An antibody Fv against the molybdopterin synthase sulfur carrier subunit

The starting design is an antibody Fv that lies across a helix and the neighbouring loops of the molybdopterin synthase sulfur carrier subunit from Alphaproteobacteria. Every structure and every change in binding described here is a computer prediction, with nothing measured.

The target sequence is MADILYFGRLSDVTGKDSEKLDIPAAITDTAALRRWLDEEKSADGAFLDKSVRLAINNEIVVDPHPVSRSDEIAFMPPVGGG

The starting Fv is VH: EVKLHQSGAELVNPGASVKISCKAPGYLSVSPITEWVKQRPGHGLEWIGEINSKNGKINYNEKFKDKATFTADTSSNTAYMQLSSLTSDDSAVYYCAKDYFVYWGQGTTVTVSS VL: DIELTQSPSSMYASLGERVTITCKASQDINSILNWFQQKPGKSPKTLIYHADDLNDGVPSRFSGSGSGQDYSLIISSLEFEDMGIYYCLQLRSKPRTFGGGTKLELK

A model of the two together, with the target as the first chain:
Amino acid sequence: MADILYFGRLSDVTGKDSEKLDIPAAITDTAALRRWLDEEKSADGAFLDKSVRLAINNEIVVDPHPVSRSDEIAFMPPVGGG
Amino acid sequence: EVKLHQSGAELVNPGASVKISCKAPGYLSVSPITEWVKQRPGHGLEWIGEINSKNGKINYNEKFKDKATFTADTSSNTAYMQLSSLTSDDSAVYYCAKDYFVYWGQGTTVTVSS
Amino acid sequence: DIELTQSPSSMYASLGERVTITCKASQDINSILNWFQQKPGKSPKTLIYHADDLNDGVPSRFSGSGSGQDYSLIISSLEFEDMGIYYCLQLRSKPRTFGGGTKLELK
Repeated sequence: MADILYFGRLSDVTGKDSEKLDIPAAITDTAALRRWLDEEKSADGAFLDKSVRLAINNEIVVDPHPVSRSDEIAFMPPVGGG
Repeated sequence: EVKLHQSGAELVNPGASVKISCKAPGYLSVSPITEWVKQRPGHGLEWIGEINSKNGKINYNEKFKDKATFTADTSSNTAYMQLSSLTSDDSAVYYCAKDYFVYWGQGTTVTVSS
Repeated sequence: DIELTQSPSSMYASLGERVTITCKASQDINSILNWFQQKPGKSPKTLIYHADDLNDGVPSRFSGSGSGQDYSLIISSLEFEDMGIYYCLQLRSKPRTFGGGTKLELK
């Protein structure tokens, strides 16, 4: 199971600061992950926002970047106006 | 080559109904939303609406709410759009799409005879 | 509804030329915009999603840029196979809406 961390407004969108999720095997990169998670959370594009940065196991990454079902994945919107 | 497979072309009489299918490959089952689009020359592309096959939630474009009806069969990874009370204005190519329009079907041509 | 205005509606360009197609939204769409190509008699093919993310199998000569209300599709060096109609699509709000298209023809 992956550990997903939701920062800033994304914690409001999901109602959680973090969770453990089983990422489907077909979701192999961060771009596909954003789309899948946006659908799963009915987030109306909140996960697709380009200002939201991703970190995989504490390393900032750029889409597309490989993901695995055991990763720690942080979604980090900009702080204080961008 | 990732493609959604749609049912074949339809030639129908005015006032009839048609049902278009859109079958997704198994790896796209993770994307539960199927989008439907109408394309006519001179009218561009129009979003008809969407269905979420996981929770059954449907969103229609208000323009099409009395024209289109969406259903889905999760066991076959297939979504359906029924168009009712057909008129010549319904003659078009209809597309399905999935995964935020990353994947498109090949299109289904509907021709309503005069 | 969010209106997308594409420019130009049609254009001619030479092989090897840099081509820029623009899409202006009537309100901020937070880069939730796709570009797709449609060749005569063919289904749409998504080139770019999220304003600037290149779809799998799309040549690197295609790129996208922009934010807020203003977006561009760029072909760095036009090839013969790039002729067709290009559309933008916003996914920020429902109903989903499309640009009017840009027809790209070889000079």

Numbering runs sequentially along each chain. Antibody residues are marked heavy or light, and all others belong to the target.

Heavy Tyr100, in CDR-H3, lies against Arg35, Asp38, Glu39 and Leu48, while heavy Asp99 pairs with Arg35. CDR-H1 touches Pro24 and Glu39, and heavy Lys54 forms a salt bridge with Glu40. The light chain covers the stretch from Gly45 to Lys50, where light Asp52 and light Asp53 both pair with the lysine.

Round 1 combines heavy Pro32→Ile, heavy Asp99→Ser and light Ile32→Arg, and predicted binding is stronger. Heavy Ile32, in CDR-H1, gains a backbone hydrogen bond to Glu39. Heavy Ser99 holds Arg35 by a hydrogen bond in place of the salt bridge, removing a negative charge near Glu39. Light Arg32 gives up packing on Gly45 and Leu48 and only grazes the target. The credit cannot be divided here, and all three enter the running best.

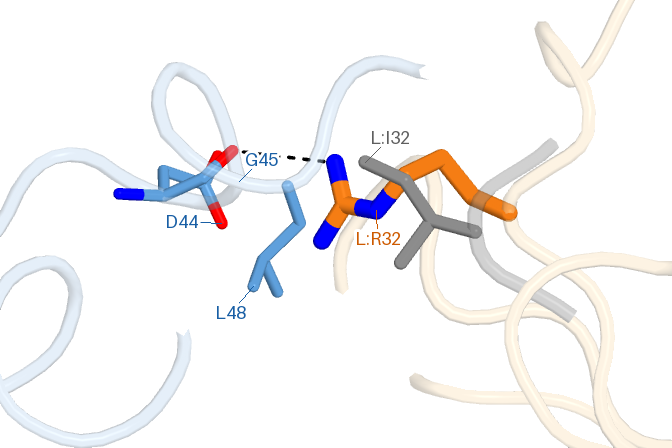
Light Ile32→Arg beside Asp44, Gly45 and Leu48, with the old side chain gray, the new one orange and target residues blue. Each close-up shows one of several predicted models, with close polar atoms joined by dashes; a bond that most other predictions lack is treated as absent in the text.

Round 2 tries heavy Val30→Thr, heavy Ile32→Pro and heavy Asn55→Lys, which together rank worse. The more polar threonine keeps Pro24 but loses Trp36, and the proline loses the backbone bond to Glu39. New hydrogen bonds from heavy Lys55 to Ser42 and the Glu40 backbone apparently do not compensate, and the set is dropped.

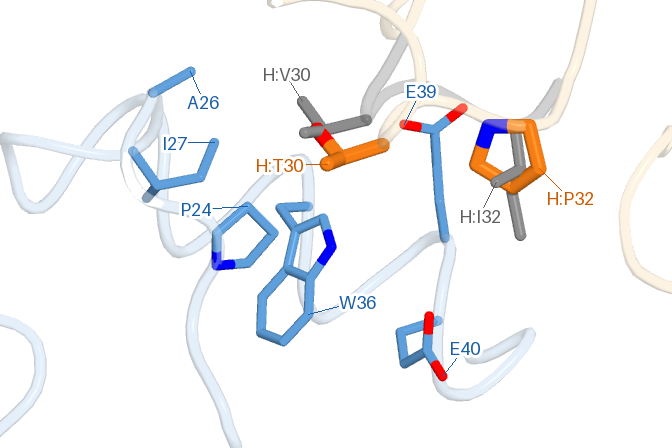
Heavy Val30→Thr and Ile32→Pro with Pro24, Trp36, Glu39 and Glu40.

With heavy Tyr27→Phe, Val30→Leu and Tyr100→Ser in round 3, predicted binding is much weaker. The complex has no reliable placement, so there are no new contacts to read. Removing the central ring of heavy Tyr100 is the likeliest cause, though it is not tested alone. None is kept.

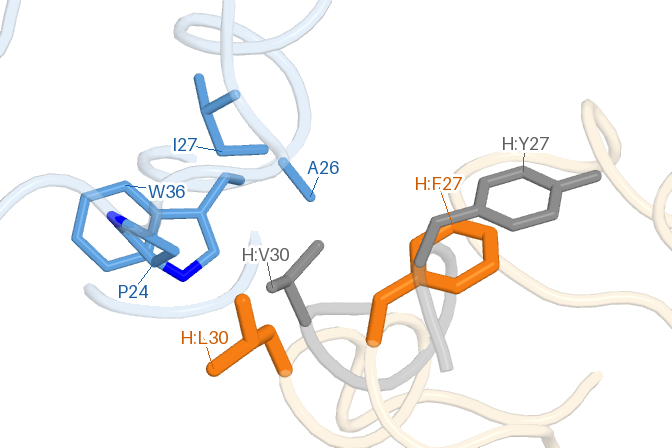
Heavy Val30→Leu and Tyr27→Phe near Pro24, Ala26, Ile27 and Trp36.

Round 4 makes a single substitution, heavy Ser31→Phe, and the design ranks far better. The serine offered a hydrogen bond to Glu39, whereas the ring packs against Ile27, Trp36 and Glu39. Covering this largely nonpolar patch seems worth much more than the polar contact, and the phenylalanine joins the running best.

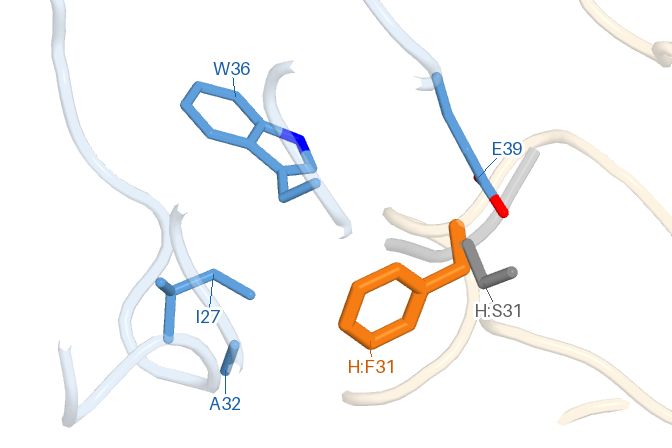
Heavy Ser31→Phe among Ile27, Ala32, Trp36 and Glu39.

Heavy Ile32→Pro, alone in round 5, weakens predicted binding. Proline still rests on Glu39, but the backbone hydrogen bond disappears, as one would expect from a residue with no amide hydrogen. This suggests that removing the proline contributed to the gain in round 1. The isoleucine stays.

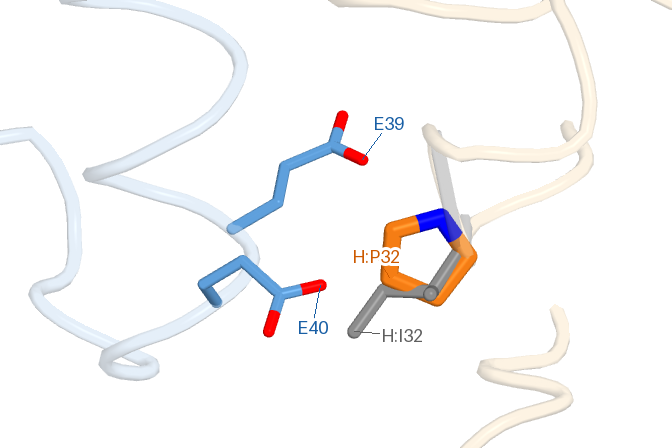
Heavy Ile32→Pro beside Glu39 and Glu40.

In round 6, light Asn30→Tyr leaves the ranking about the same. The asparagine, in CDR-L1, hydrogen-bonded to Asp49, and the tyrosine finds no lasting contact. That bond therefore looks dispensable, but the running best is unchanged.

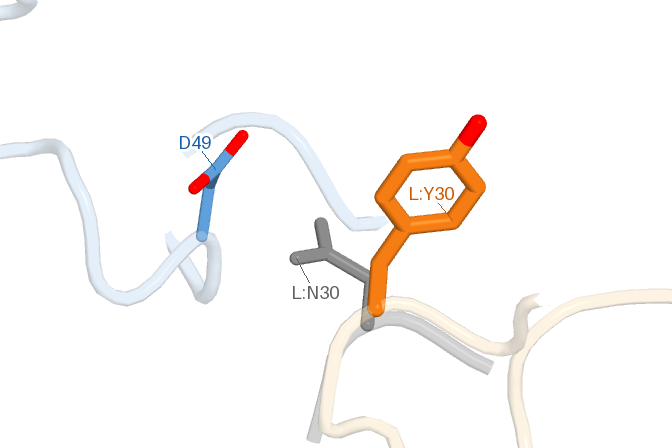
Light Asn30→Tyr near Asp49.

Round 7 brings heavy Phe31→Val, Ile32→Arg and Val102→Tyr, and ranks far worse. The valine hardly reaches Glu39 and leaves Ile27 and Trp36. Heavy Arg32 keeps the backbone bond and adds a salt bridge to Glu40, while heavy Tyr102 packs on Arg35 as before. The missing phenylalanine ring probably dominates, and the set is discarded.

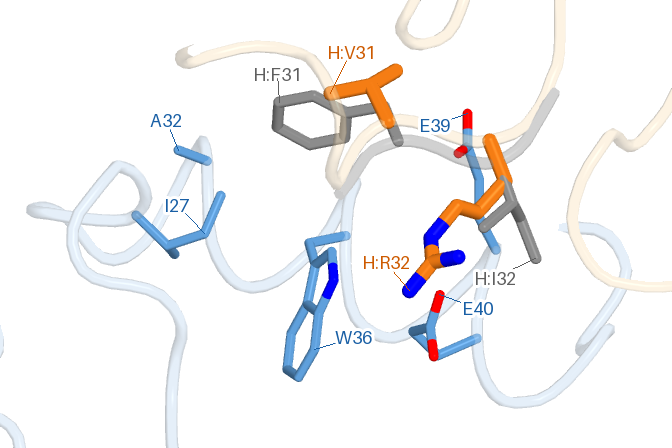
Heavy Phe31→Val and Ile32→Arg with Ile27, Trp36, Glu39 and Glu40.

Round 8 takes heavy Phe31→Ser and heavy Ser99→Asp together with light Ser31→Asp, and predicted binding is far weaker. The original hydrogen bond to Glu39 and salt bridge to Arg35 return, and light Asp31 settles against Lys50. These polar contacts seem a poor exchange for the ring's packing, consistent with round 4. The running best stands.

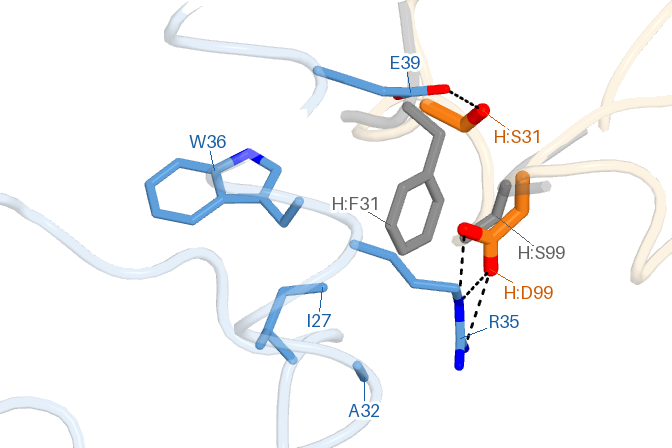
Heavy Phe31→Ser and Ser99→Asp with Ile27, Arg35, Trp36 and Glu39.

Heavy Tyr27→Leu, heavy Leu28→Ala and light Asp53→Asn make up round 9, which ranks better. Heavy Leu27 adds Ile27 to its contact with Ala26, while heavy position 28 makes no stable contact either way. Light Asn53, in CDR-L2, trades the Lys50 salt bridge for packing and a hydrogen bond to the Leu48 backbone, and removes a like charge near Asp63. Heavy Tyr103 also gains a hydrogen bond to Arg35, so the benefit may be spread across the interface. All three are carried forward.

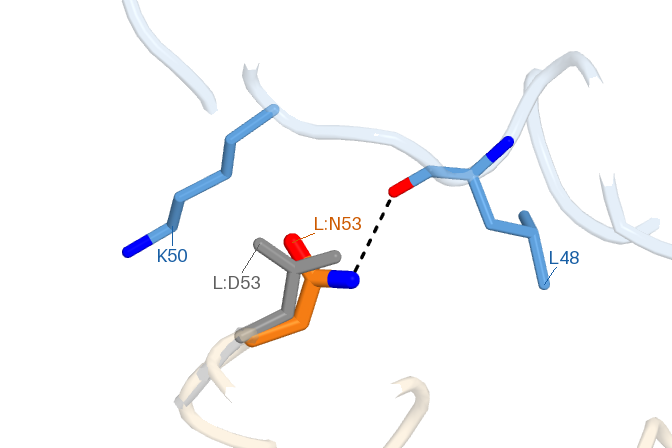
Light Asp53→Asn beside Leu48 and Lys50, with the old binder laid onto the new pose.

Round 10, with heavy Val30→Thr, light Arg32→Lys and light Asn53→Tyr, gives weaker predicted binding. The threonine loses Ile27 and Trp36. Light Arg32 has by now come to pair with Asp49, and the lysine pairs with Asp44 instead. Light Tyr53 keeps the Leu48 bond and reaches Arg34, but light His50 loses Gly45 and Asp49. Either chain could be responsible, and nothing is retained.

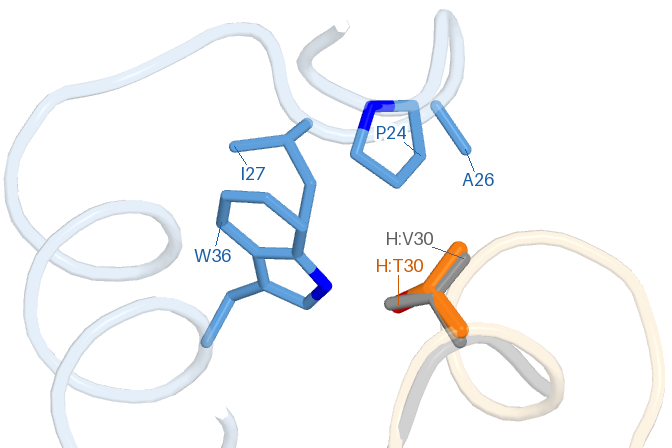
Heavy Val30→Thr near Pro24, Ala26, Ile27 and Trp36.

Round 11 tests heavy Gly26→Leu, and predicted binding is essentially unchanged. Both residues merely brush Ala26 at the edge of the interface, so the added side chain seems to have little to work with. The glycine remains.

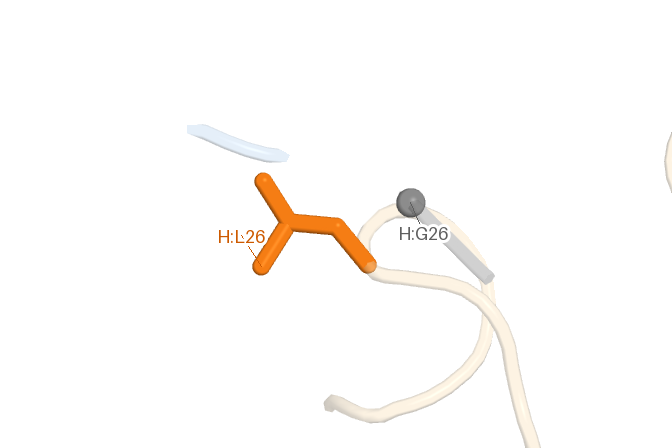
Heavy Gly26→Leu, with no target residue close enough to be drawn.

In round 12, heavy Ile32→Val, light Asp52→Glu and light Asn53→Asp rank worse. The valine keeps the backbone bond to Glu39 but not the packing, and light Glu52 largely lets go of Lys50. Light Asp53 regains its salt bridge at the expense of the Leu48 bond, and heavy Tyr103 loses Arg35. With several small losses possibly adding up, the running best holds.

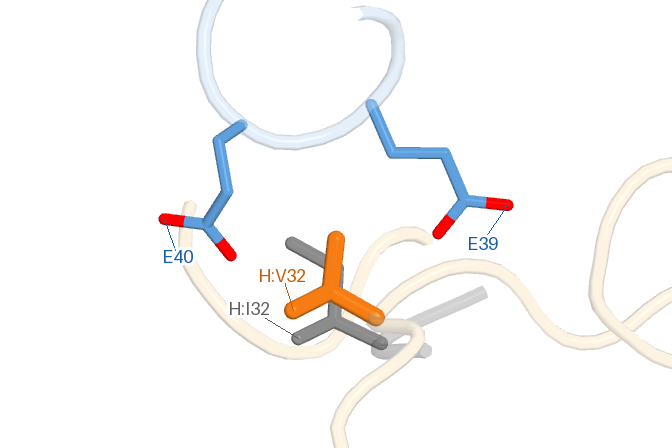
Heavy Ile32→Val beside Glu39 and Glu40.

Heavy Ile33→Val, Ser99→Ala and Tyr103→Leu come together in round 13, and predicted binding is much weaker. The valine preserves the Glu39 contacts, but the other two substitutions each remove a hydroxyl that bonded to Arg35, and heavy Tyr100 stops packing on it. Despite a new salt bridge from light Asp56, Arg35 appears poorly held. None is adopted.

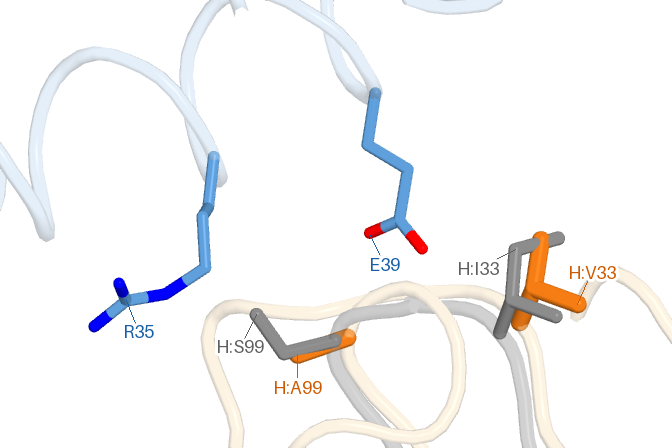
Heavy Ile33→Val and Ser99→Ala with Arg35 and Glu39.

Round 14 introduces heavy Val30→Ser, heavy Val102→Tyr and light Asp52→Phe, and ranks worse. The small serine loses Ile27 and Trp36. The new rings pack on Arg35 and Lys50, as their predecessors did, but light position 52 loses its backbone bond to Lys50, and heavy Tyr103 and light Tyr49 no longer hydrogen-bond to Arg35. Any of these losses may matter, and the set is dropped.

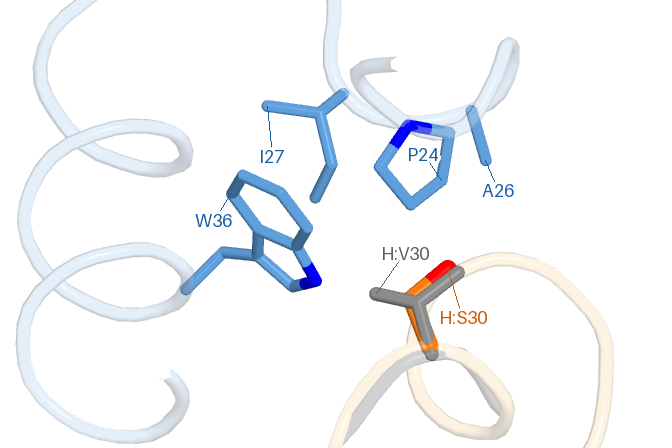
Heavy Val30→Ser near Pro24, Ala26, Ile27 and Trp36.

Heavy Ile32→Asn, in round 15, ranks about level with the running best. Asparagine keeps the backbone bond to Glu39 and swaps packing for a hydrogen bond to Glu40, although heavy Ile33 loses its own backbone bond. Set beside the proline result, this suggests that the main chain matters more here than a hydrophobic side chain. The isoleucine is retained.

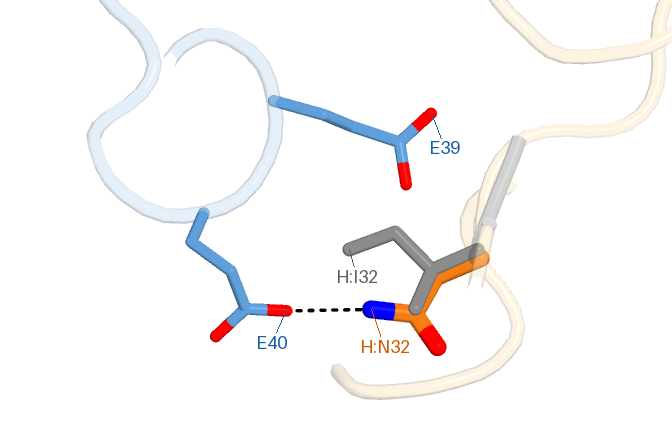
Heavy Ile32→Asn beside Glu39 and Glu40.

For round 16 the substitutions are heavy Val30→Ile, heavy Ile32→His and light Asn53→Tyr, and the design ranks far worse. Heavy Ile30 keeps the valine's partners, heavy His32 bonds much as the asparagine did, and light Tyr53 spreads onto Arg34 and Asp63. Light His50 again loses packing on Gly45 and Asp49, hinting that the tyrosine disturbs its neighbour, but the contacts do not explain so large a drop. All are discarded.

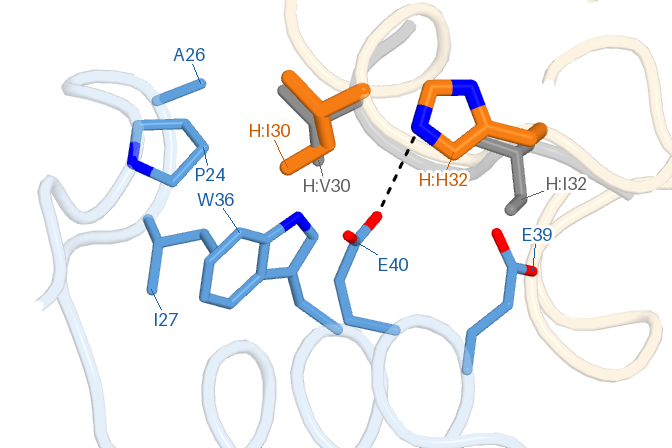
Heavy Val30→Ile and Ile32→His with Pro24, Ile27, Trp36, Glu39 and Glu40.

Round 17 joins heavy Phe31→Trp with light Arg32→Leu and light Asp52→Ser, and predicted binding is weaker. The larger ring adds Ile27 and Ala32 to the phenylalanine's current partners, but heavy Val30 loses Ile27 and Trp36, perhaps through crowding. Light Leu32 exchanges polar contacts with Asp44 and Asp49 for packing on Leu48, while light Ser52 hydrogen-bonds to Lys50. The tryptophan cannot be judged separately, and the running best is unchanged.

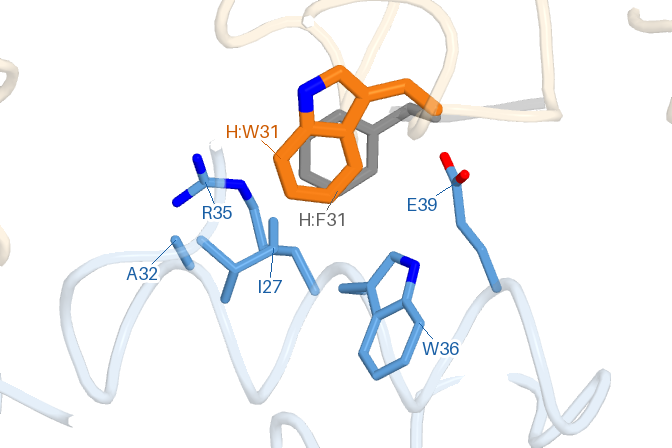
Heavy Phe31→Trp among Ile27, Ala32, Arg35, Trp36 and Glu39.

With heavy Val30→Ile, heavy Phe31→Leu and light Asn53→Asp, round 18 ranks far worse and is set aside. Heavy Ile30 again keeps its contacts, but the leucine loses Arg35 and Trp36 and scarcely meets Glu39, suggesting that hydrophobicity without the ring's reach is not enough. Light Asp53 pairs with Lys50, gives up the Leu48 bond and returns a negative charge near Asp63.

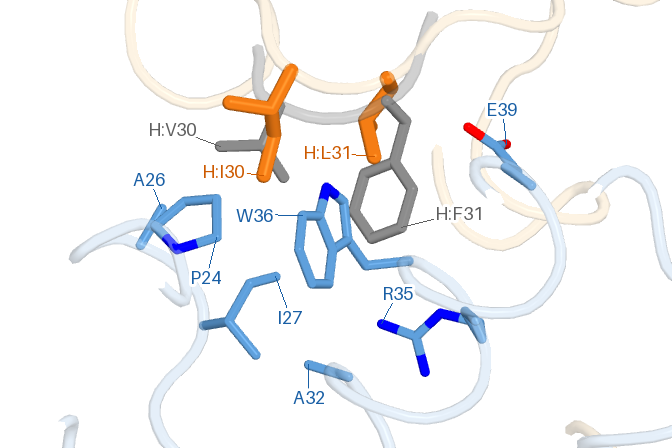
Heavy Val30→Ile and Phe31→Leu with Pro24, Ile27, Arg35, Trp36 and Glu39.

The best design overall is the one from round 9, which ranks far better than the start and has a confidently predicted interface. It carries heavy Tyr27→Leu, Leu28→Ala, Ser31→Phe, Pro32→Ile and Asp99→Ser, with light Ile32→Arg and Asp53→Asn.

Its sequence is VH: EVKLHQSGAELVNPGASVKISCKAPGLASVFIITEWVKQRPGHGLEWIGEINSKNGKINYNEKFKDKATFTADTSSNTAYMQLSSLTSDDSAVYYCAKSYFVYWGQGTTVTVSS VL: DIELTQSPSSMYASLGERVTITCKASQDINSRLNWFQQKPGKSPKTLIYHADNLNDGVPSRFSGSGSGQDYSLIISSLEFEDMGIYYCLQLRSKPRTFGGGTKLELK

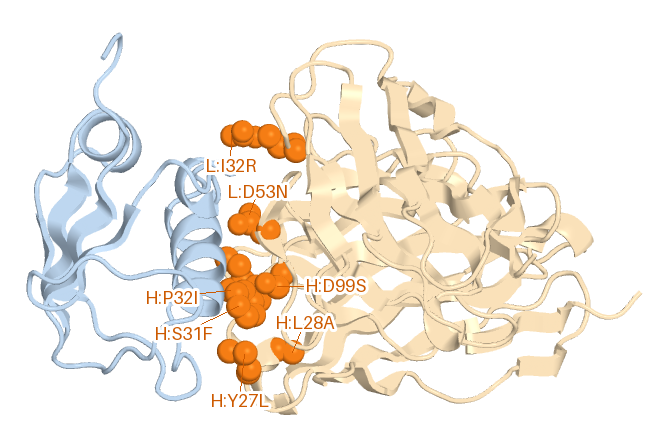
The whole final complex, with the target pale blue, the binder pale orange and side chains that differ from the start as orange spheres.

The predictions favor a binder that covers the helix bearing Arg35, Trp36 and Glu39. The firmest evidence is for an aromatic ring at heavy 31, best as phenylalanine, and a backbone at heavy 32 that can hydrogen-bond to Glu39, with isoleucine or asparagine serving about equally. Combined substitutions point, less certainly, to valine at heavy 30 against Pro24, Ile27 and Trp36, tyrosine at heavy 100, and hydroxyls at heavy 99 and 103 for Arg35. On the light side, they favor arginine at 32 by Asp44 and Asp49, and a neutral asparagine at 53 against the Leu48 backbone.

The choices to avoid are proline at heavy 32, small or aliphatic residues at heavy 31, and probably polar residues at heavy 30 and aspartate or tyrosine at light 53. Extra bulk at the rim brings no predicted gain, and added salt bridges do not make up for lost packing on the helix.